# Designing a minibinder for an ImmA/IrrE family metallo-endopeptidase

The target is an ImmA/IrrE family metallo-endopeptidase from Dielma fastidiosa, or possibly one domain of it.

Target sequence: MKFKDIINTVLELDCFDAYCLADRLGIDLVYDNDMLQNEPAKLVCLPKHTMLYLNETLGTEEEYLIYHEIGHYVLHSDQGINKLFNNRRLEYEANMFASLCLVHADLTADYYSMYLISKGVPQKIALDFHEAIYQYKQTELFGDCWKILEC

Starting binder, 90 residues: RKRFSADELMDIAPDIVEHLFDEIDKVEKSDDDGSISKRELEAFAEIAQALRREVDSAKDNKSSEESDAALLRALVRFLFSFLRAIAAAQ

Predicted complex (target, then binder):
């Protein structure tokens, strides 16, 4: 899916508190280190119930991880959410969703990377988000104009 | 921390059982060369059937909230074990 589609999804949800968003979506947060073993978080989508297991020892990155798993819930429901392993495209999309949520979909800033890193976002993901925003702003600035050039 | 009510436990447990059998069935019908072995899948299915019988028994016999909570934890632990086994086979 395109970065623009992820932006539109975040804007339609219009909720920039991870705990409130989880509650609104009917996602129960369950803190259980023994169940997770070494995993920081795990989303479990059942036919009638959705639970997000979280490590009790998460620090500042907890909010980002909640948004990341919500990203899978909202964007990847047709992919067997309980089995989302090592799919680079799906992980990228969830990372962009979570980054957008953390910055409250405020696309007017010139730079996001240090803020995202301070929220516990890995440096590579913060840089990926910077690139995605930059390319999106280029497309929006010249969207209709470049179609004329193709003629 | 979230504590599930007795009614939630009795609703969540059957939901996990349904999901387990759906996922086992998907793996059984898969042509993926990275799938877990037939022998391993049969072992998971046998345990899943035993857990289903325990859930059905708990519904029939007025189980305690502590017993239902322990059953739910066993179901979730088993589901995670199965999902990890599928992931490792990939």
């Amino acid at each position: 899916m395109k970065f623009k589609d992820i932006i539109n999804t975040v804007l339609e949800l219009d909720c920039f508190d991870a705990y409130c968003l989880a509650d609104r979506l009917g996602i129960d947060l369950v803190y259980d280190n023994d169940m997770l073993q070494n995993e920081p978080a795990k989303l479990v989508c059942l036919p009638k119930h959705t639970m997000l297991y979280l490590n009790e020892t998460l620090g500042t990155e907890e909010e980002y991880l909640i948004y990341h798993e919500i990203g899978h819930y909202v964007l990847h429901s047709d992919q067997g959410i309980n089995k989302l392993f090592n799919n680079r495209r799906l992980e990228y999309e969830a990372n962009m969703f979570a980054s957008l949520c953390l910055v409250h979909a405020d696309l007017t800033a010139d730079y996001y990377s240090m803020y995202l890193i301070s929220k516990g976002v890995p440096q590579k993901i913060a840089l990926d988000f910077h690139e995605a925003i930059y390319q999106y702003k280029q497309t929006e600035l010249f969207g209709d104009c470049w179609k004329i050039l193709e003629c | 921390r979230k504590r599930f009510s007795a009614d939630e436990l009795m609703d969540i447990a059957p939901d996990i059982v349904e999901h387990l059998f759906d996922e086992i069935d998907k793996v059984e019908k898969s042509d993926d060369d990275g799938s877990i072995s037939k022998r391993e899948l049969e072992a998971f299915a046998e345990i899943a059937q035993a857990l289903r019988r325990e859930v059905d028994s708990a519904k029939d016999n007025k189980s305690s909230e502590e017993s239902d909570a322990a059953l739910l934890r066993a179901l979730v632990r088993f589901l995670f074990s199965f999902l990890r086994a599928i992931a490792a086979a990939q």

The target's site centers on strands carrying Val30, Lys42, Val44, Met51 and Tyr53. Around them lie a helical turn bearing Met35, the loop from Leu46 to His49, and another loop containing Asn82 and Phe85. The binder meets this surface with its N-terminal tail and helices 1 and 3.

All structures and binding outcomes here are computer predictions, not measurements. Each mutant carries substitutions in the binder and is compared with the current lead, initially the starting design.

## 1. Phe80 to Trp

Phe80, in helix 3, packs against the target's Met35, Lys42, Val44 and Tyr53. Does changing it to Trp help or hurt predicted binding?

Result: It hurts badly. No reliable pose emerges, perhaps because the double ring is too bulky for this space.

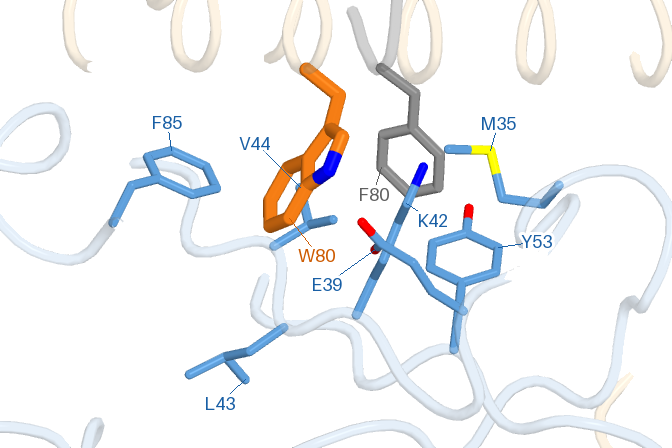
Phe80 to Trp near target Met35, Lys42, Val44 and Tyr53, with the old side chain gray, the new one orange and target residues blue. Each close-up shows one of several predicted models, with close polar atoms joined by dashes; the text goes by what most predictions agree on, which may be fewer bonds.

## 2. Val76 to Tyr and Arg84 to Thr

In helix 3, Val76 touches target Met35 and Tyr53. Arg84 hydrogen-bonds to the target's Met35 backbone, touches Gln37 and forms a salt bridge with Glu39. Is substituting Tyr and Thr, respectively, an upgrade?

Result: No, a large predicted downgrade. The binder finds no convincing placement. Crowding by Tyr or loss of the arginine's bonds could be responsible, and this mutant cannot separate them.

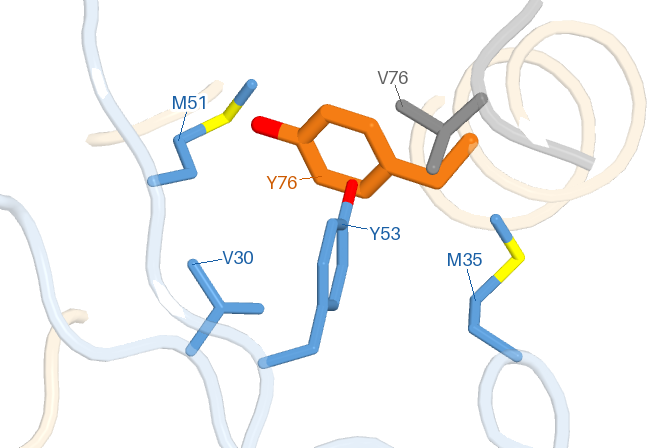
Val76 to Tyr, with target Val30, Met35, Met51 and Tyr53.

## 3. Phe80 to Leu

Phe80 lies against target Met35, Lys42, Val44 and Tyr53. In what direction, if any, would Leu move predicted binding?

Result: Downward. The binder shifts, leaving Leu80 against target Asn82, and binder Asp15 loses several loop contacts. Leucine is hydrophobic but probably cannot replace a broad, flat ring.

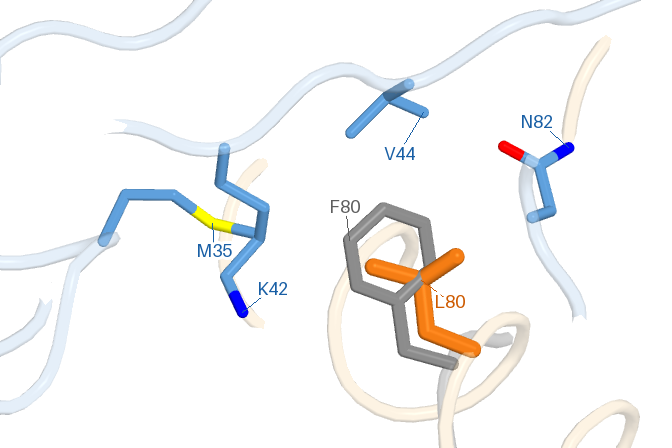
Phe80 to Leu, old binder laid onto the new pose, with target Met35, Lys42, Val44 and Asn82.

## 4. Arg84 to Val

Arg84 reaches target Met35, Gln37 and Glu39. Is the Val mutant predicted to bind more tightly than the current lead?

Result: No, modelled binding is weaker. The pose changes, and Val84 rests on target Phe85. A short nonpolar side chain cannot make the arginine's polar bonds, which may help position this binder.

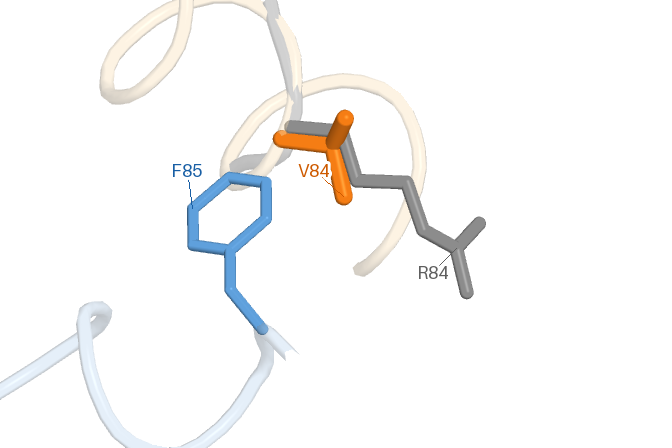
Arg84 to Val, old binder laid onto the new pose, with target Phe85.

## 5. His19 to Phe

His19, in helix 1, packs on target Leu46 and Pro47 and hydrogen-bonds to Asn82. Imagine Phe in its place. How would predicted affinity compare?

Result: It is higher, and this mutant becomes the current lead. Phe19 keeps both packing partners but gives up the hydrogen bond, while binder Phe4 gains target Asp28 and Met51. A larger, more hydrophobic ring probably suits the leucine and proline surface.

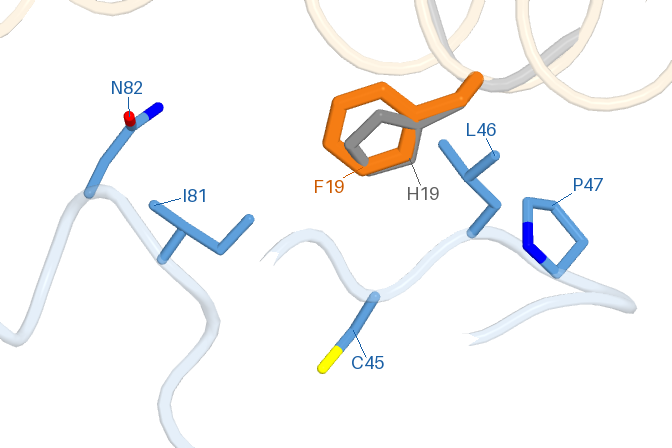
His19 to Phe, with target Leu46, Pro47 and Asn82.

## 6. Phe80 to Trp

With Phe19 in place, Phe80 still touches target Met35, Lys42, Val44 and Tyr53. Does Trp help or hurt here?

Result: It sharply hurts predicted binding. Trp80 retains only Lys42, and binder Asp15 loses target Leu46 and Pro47. A poor fit on helix 3 seems to disturb helix 1 too.

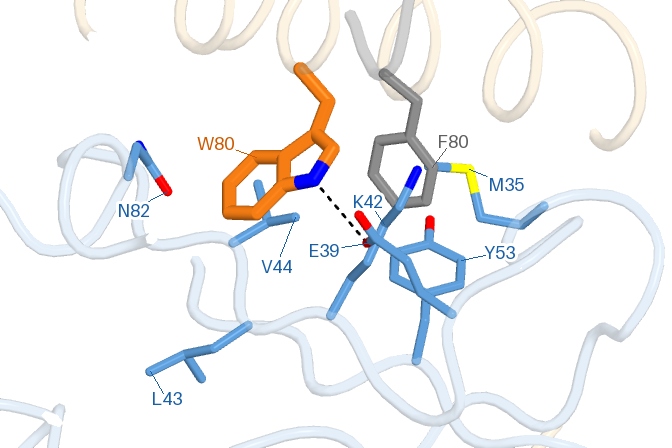
Phe80 to Trp, with target Met35, Lys42, Val44 and Tyr53.

## 7. Phe80 to Val

Phe80 spans that same target patch, from Met35 to Val44. Is the smaller Val an upgrade?

Result: No, a steep predicted downgrade. Val80 only grazes target Lys42 and Val44, and binder Asp15 again loses loop contacts. Valine likely leaves the space underfilled.

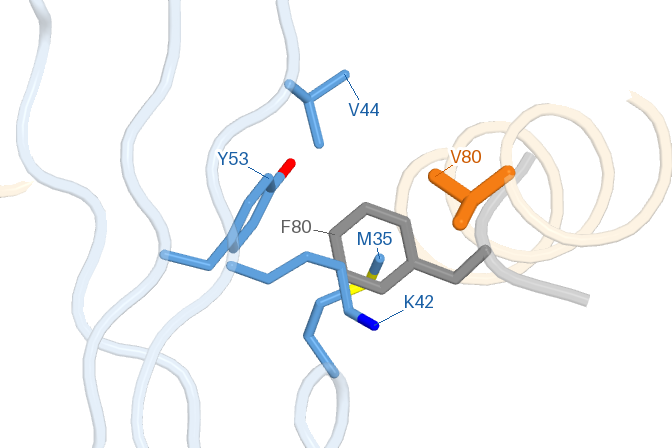
Phe80 to Val, with target Met35, Lys42, Val44 and Tyr53.

## 8. Leu83 to Ala

Leu83, in helix 3, now packs against target Lys42. Which way, if any, would Ala move predicted binding?

Result: Downward. Ala83 touches target Ile81 and Leu84, while binder Phe80 loses Met35 and Tyr53. Leucine's bulk may help seat the helix.

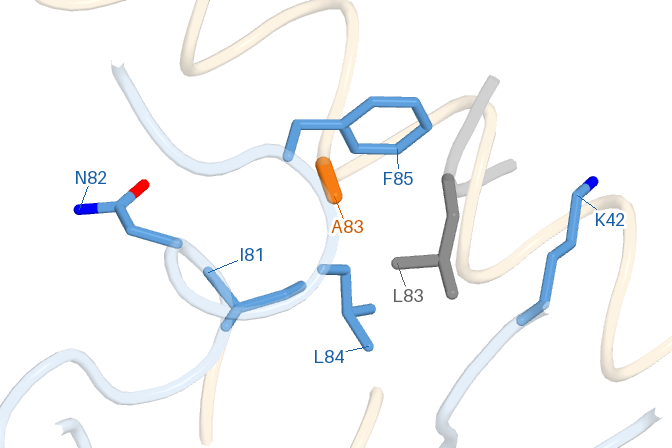
Leu83 to Ala, with target Lys42, Ile81 and Leu84.

## 9. Asp15 to Lys

Asp15, in helix 1, nestles against the target loop from Leu46 to His49, hydrogen-bonding to the Lys48 and His49 backbone and the His49 side chain. Does the Lys mutant bind more tightly in the prediction?

Result: No, predicted binding is far weaker, with no dependable pose. A carboxylate can accept hydrogen bonds from backbone NH groups. Lysine cannot, and it may also repel target Lys48.

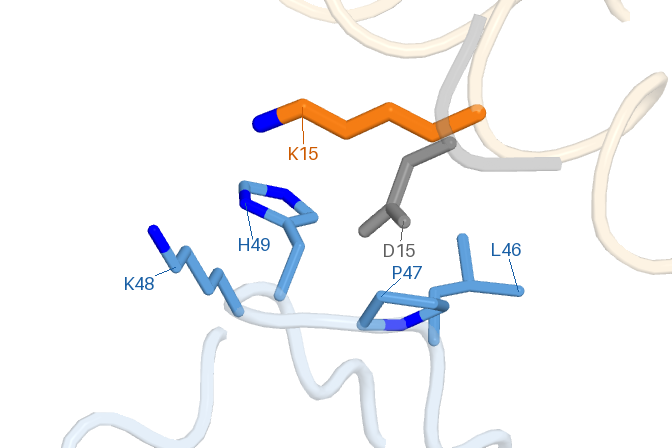
Asp15 to Lys, with target Leu46, Pro47, Lys48 and His49.

## 10. Phe4 to Tyr

Phe4, in the tail, touches target Asp28, Val30 and Met51. Imagine a version differing only by Tyr here. How would its affinity compare?

Result: Predicted affinity is roughly unchanged, so Phe4 stays. Tyr4 keeps only Val30, suggesting that the other contacts are dispensable or that the tail adapts.

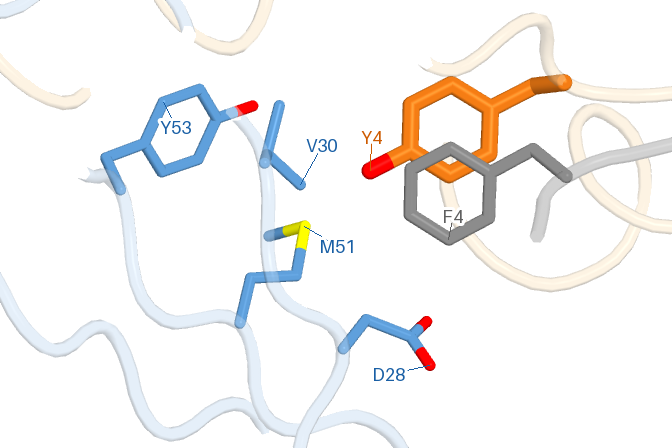
Phe4 to Tyr, with target Asp28, Val30 and Met51.

## 11. Arg84 to Glu

Arg84 now hydrogen-bonds to the backbone of target Met35 and Leu36, touches Gln37 and pairs with Glu39. Does Glu help or hurt?

Result: It hurts predicted binding. The binder repositions and Glu84 lands on target Phe85. As with valine, the polar bonds vanish, and here repulsion from Glu39 may contribute.

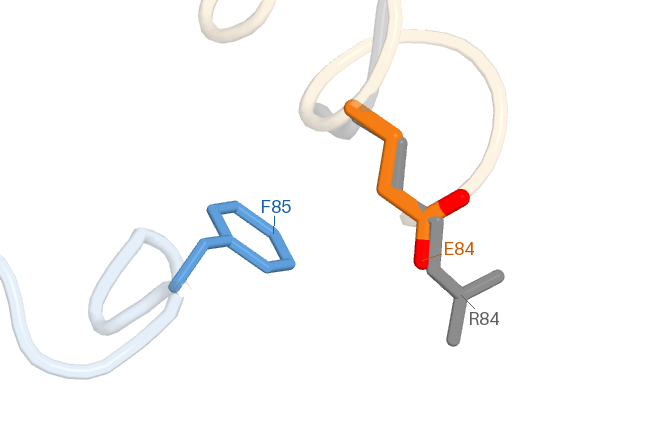
Arg84 to Glu, old binder laid onto the new pose, with target Phe85.

## 12. Arg3 to Lys and Phe19 to Tyr

Arg3, in the tail, has no consistent target partner, while Phe19 covers target Leu46 and Pro47. Is substituting Lys and Tyr, respectively, an upgrade?

Result: Yes, a predicted upgrade, and both enter the current lead. Lys3 also lacks a stable contact. Tyr19 keeps the packing and adds a hydrogen bond to target Asn82. That makes tyrosine the likelier contributor, though this mutant cannot prove it.

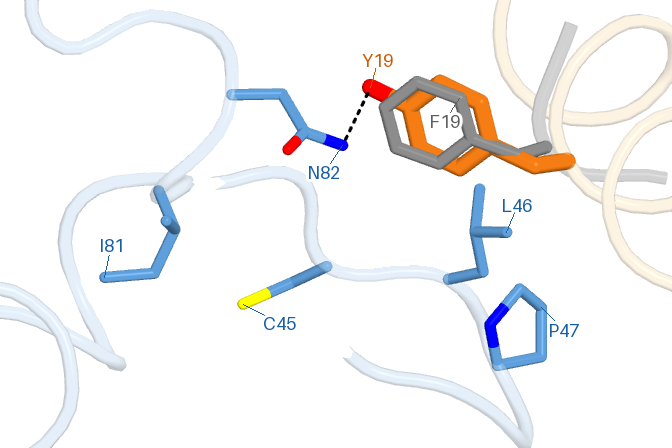
Phe19 to Tyr, with target Leu46, Pro47 and Asn82.

## 13. Leu83 to Ala

In the current lead, Leu83 rests on target Asn82. In what direction, if any, would Ala move binding?

Result: Downward, by prediction. Ala83 touches target Phe85, and binder Phe80 again loses Met35 and Tyr53. The repeat supports the idea that leucine steadies helix 3.

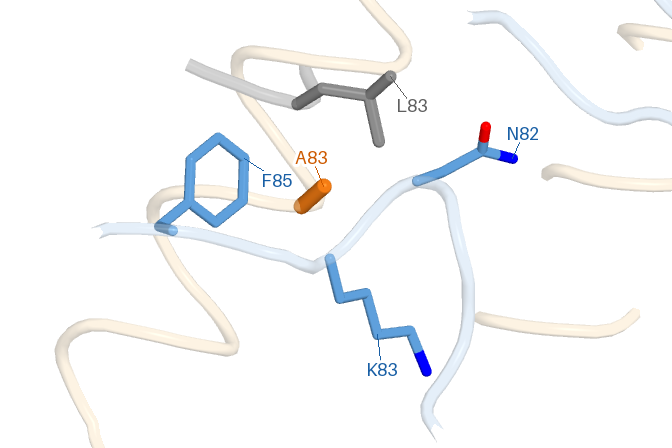
Leu83 to Ala, with target Asn82 and Phe85.

## 14. Ile16 to Ala

Ile16, in helix 1, packs against target Leu46. Is the Ala mutant expected to bind more tightly than the current lead?

Result: Yes, it is predicted to bind more tightly and becomes the current lead. Ala16 still touches Leu46. In the tail, Lys2 gains a backbone hydrogen bond with target Tyr31, and Lys3 a salt bridge with Glu56, although binder Phe80 loses Met35. The smaller side chain may let the binder settle differently, but its own contact does not explain the gain.

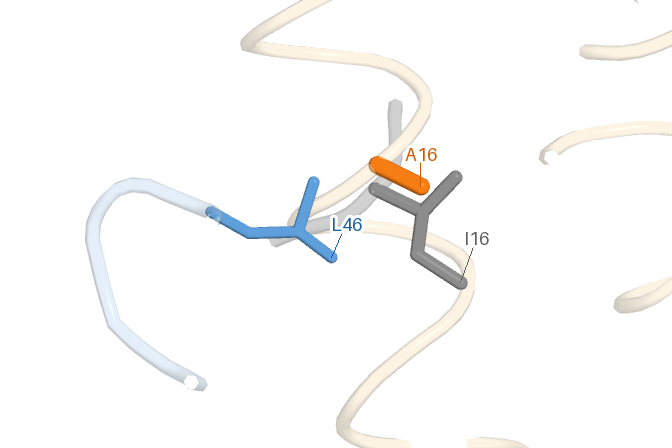
Ile16 to Ala, with target Leu46.

## 15. Phe80 to Trp

Phe80 now sits among target Lys42, Val44, Asn82 and Phe85. Imagine Trp in these surroundings. How would affinity compare?

Result: Predicted affinity is lower. Trp80 keeps Lys42 and Val44 but loses the other two. Even here, the larger ring appears to fit less well.

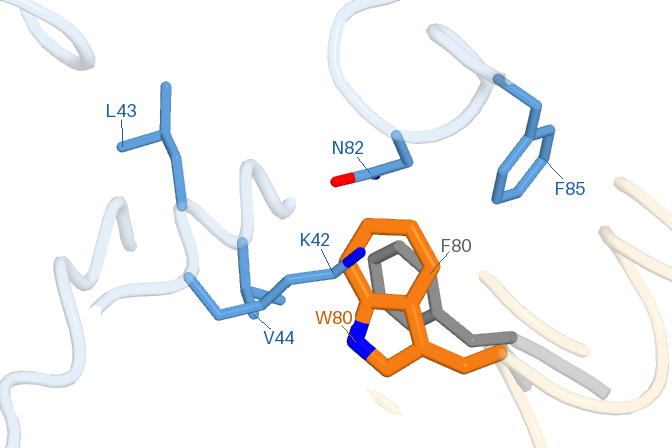
Phe80 to Trp, with target Lys42, Val44, Asn82 and Phe85.

## 16. Leu79 to Tyr and Leu83 to Ala

In helix 3, Leu79 only brushes target Leu46, while Leu83 packs on Asn82 and Phe85. Does substituting Tyr and Ala, respectively, help or hurt?

Result: It hurts predicted binding. Tyr79 reaches target Val44, Leu46, Ile81 and Phe85 and hydrogen-bonds to the Cys45 backbone, while Ala83 keeps Phe85. However, the binder moves, and its tail loses the bonds to target Tyr31 and Glu56. Ala83 has been unfavorable alone, so Tyr79's own effect remains unknown.

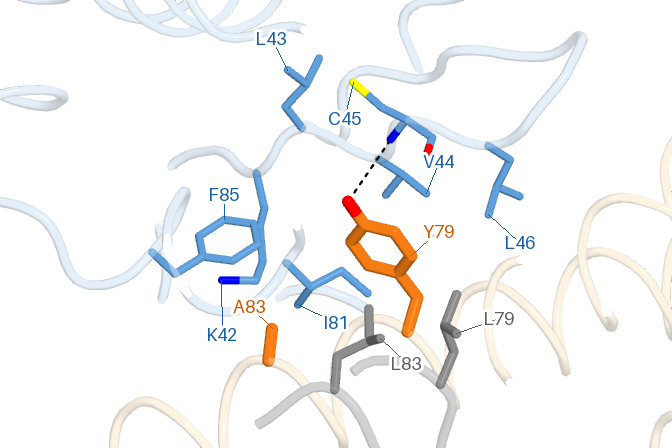
Leu79 to Tyr and Leu83 to Ala, with target Val44, Cys45, Leu46, Ile81 and Phe85.

## 17. Tyr19 to Phe

Tyr19 packs on target Leu46, Pro47 and Asn82 and hydrogen-bonds to Asn82. Is Phe an upgrade?

Result: No, a large predicted downgrade. Phe19 keeps the packing but loses the hydrogen bond, and the tail's bonds to target Tyr31 and Glu56 also disappear. Only a hydroxyl is removed, which suggests that its link to Asn82 helps hold this pose.

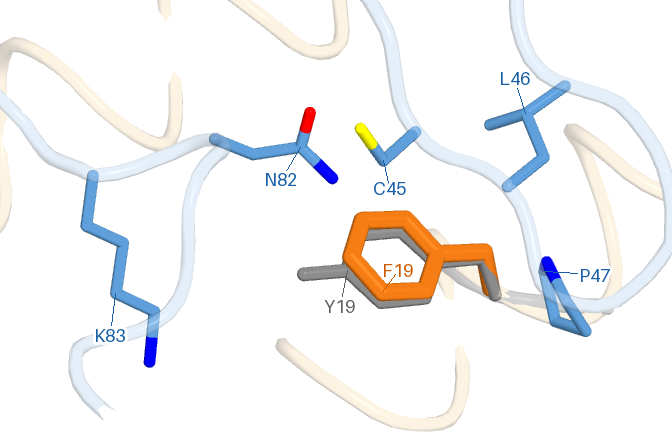
Tyr19 to Phe, with target Leu46, Pro47 and Asn82.

## The final design

The best design is mutant 14, carrying Arg3 to Lys, Ile16 to Ala and His19 to Tyr. Its interface is modelled with confidence, and it is predicted to bind far better than the start.

Final sequence: RKKFSADELMDIAPDAVEYLFDEIDKVEKSDDDGSISKRELEAFAEIAQALRREVDSAKDNKSSEESDAALLRALVRFLFSFLRAIAAAQ

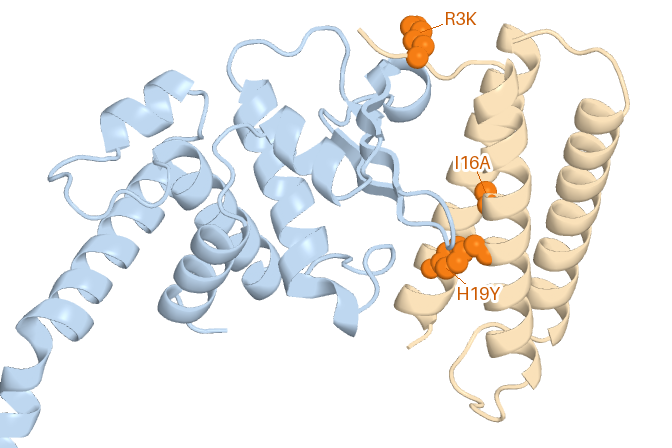
The final complex, target pale blue and binder pale orange, with side chains that differ from the start as orange spheres.

## What this target wants

On helix 1, the predictions favor Asp15 hydrogen-bonding to the target's Lys48 and His49, a small Ala16 beside Leu46, and Tyr19 covering Leu46 and Pro47 while bonding to Asn82.

On helix 3, they favor Phe80 against target Lys42 and Val44, with a bulky hydrophobic Leu83 nearby. Arg84 fares better than Val or Glu in earlier leads, although in the final pose it rests on target Phe85 and no longer pairs with Glu39.

The tail adds salt bridges from Lys2 and Lys3 to target Asp28 and Glu56, and either Phe or Tyr serves at position 4 against Val30.

The predictions argue against Lys at binder position 15, removing the Tyr19 hydroxyl, shrinking Leu83 to Ala, and replacing Phe80 with Trp, Leu or Val.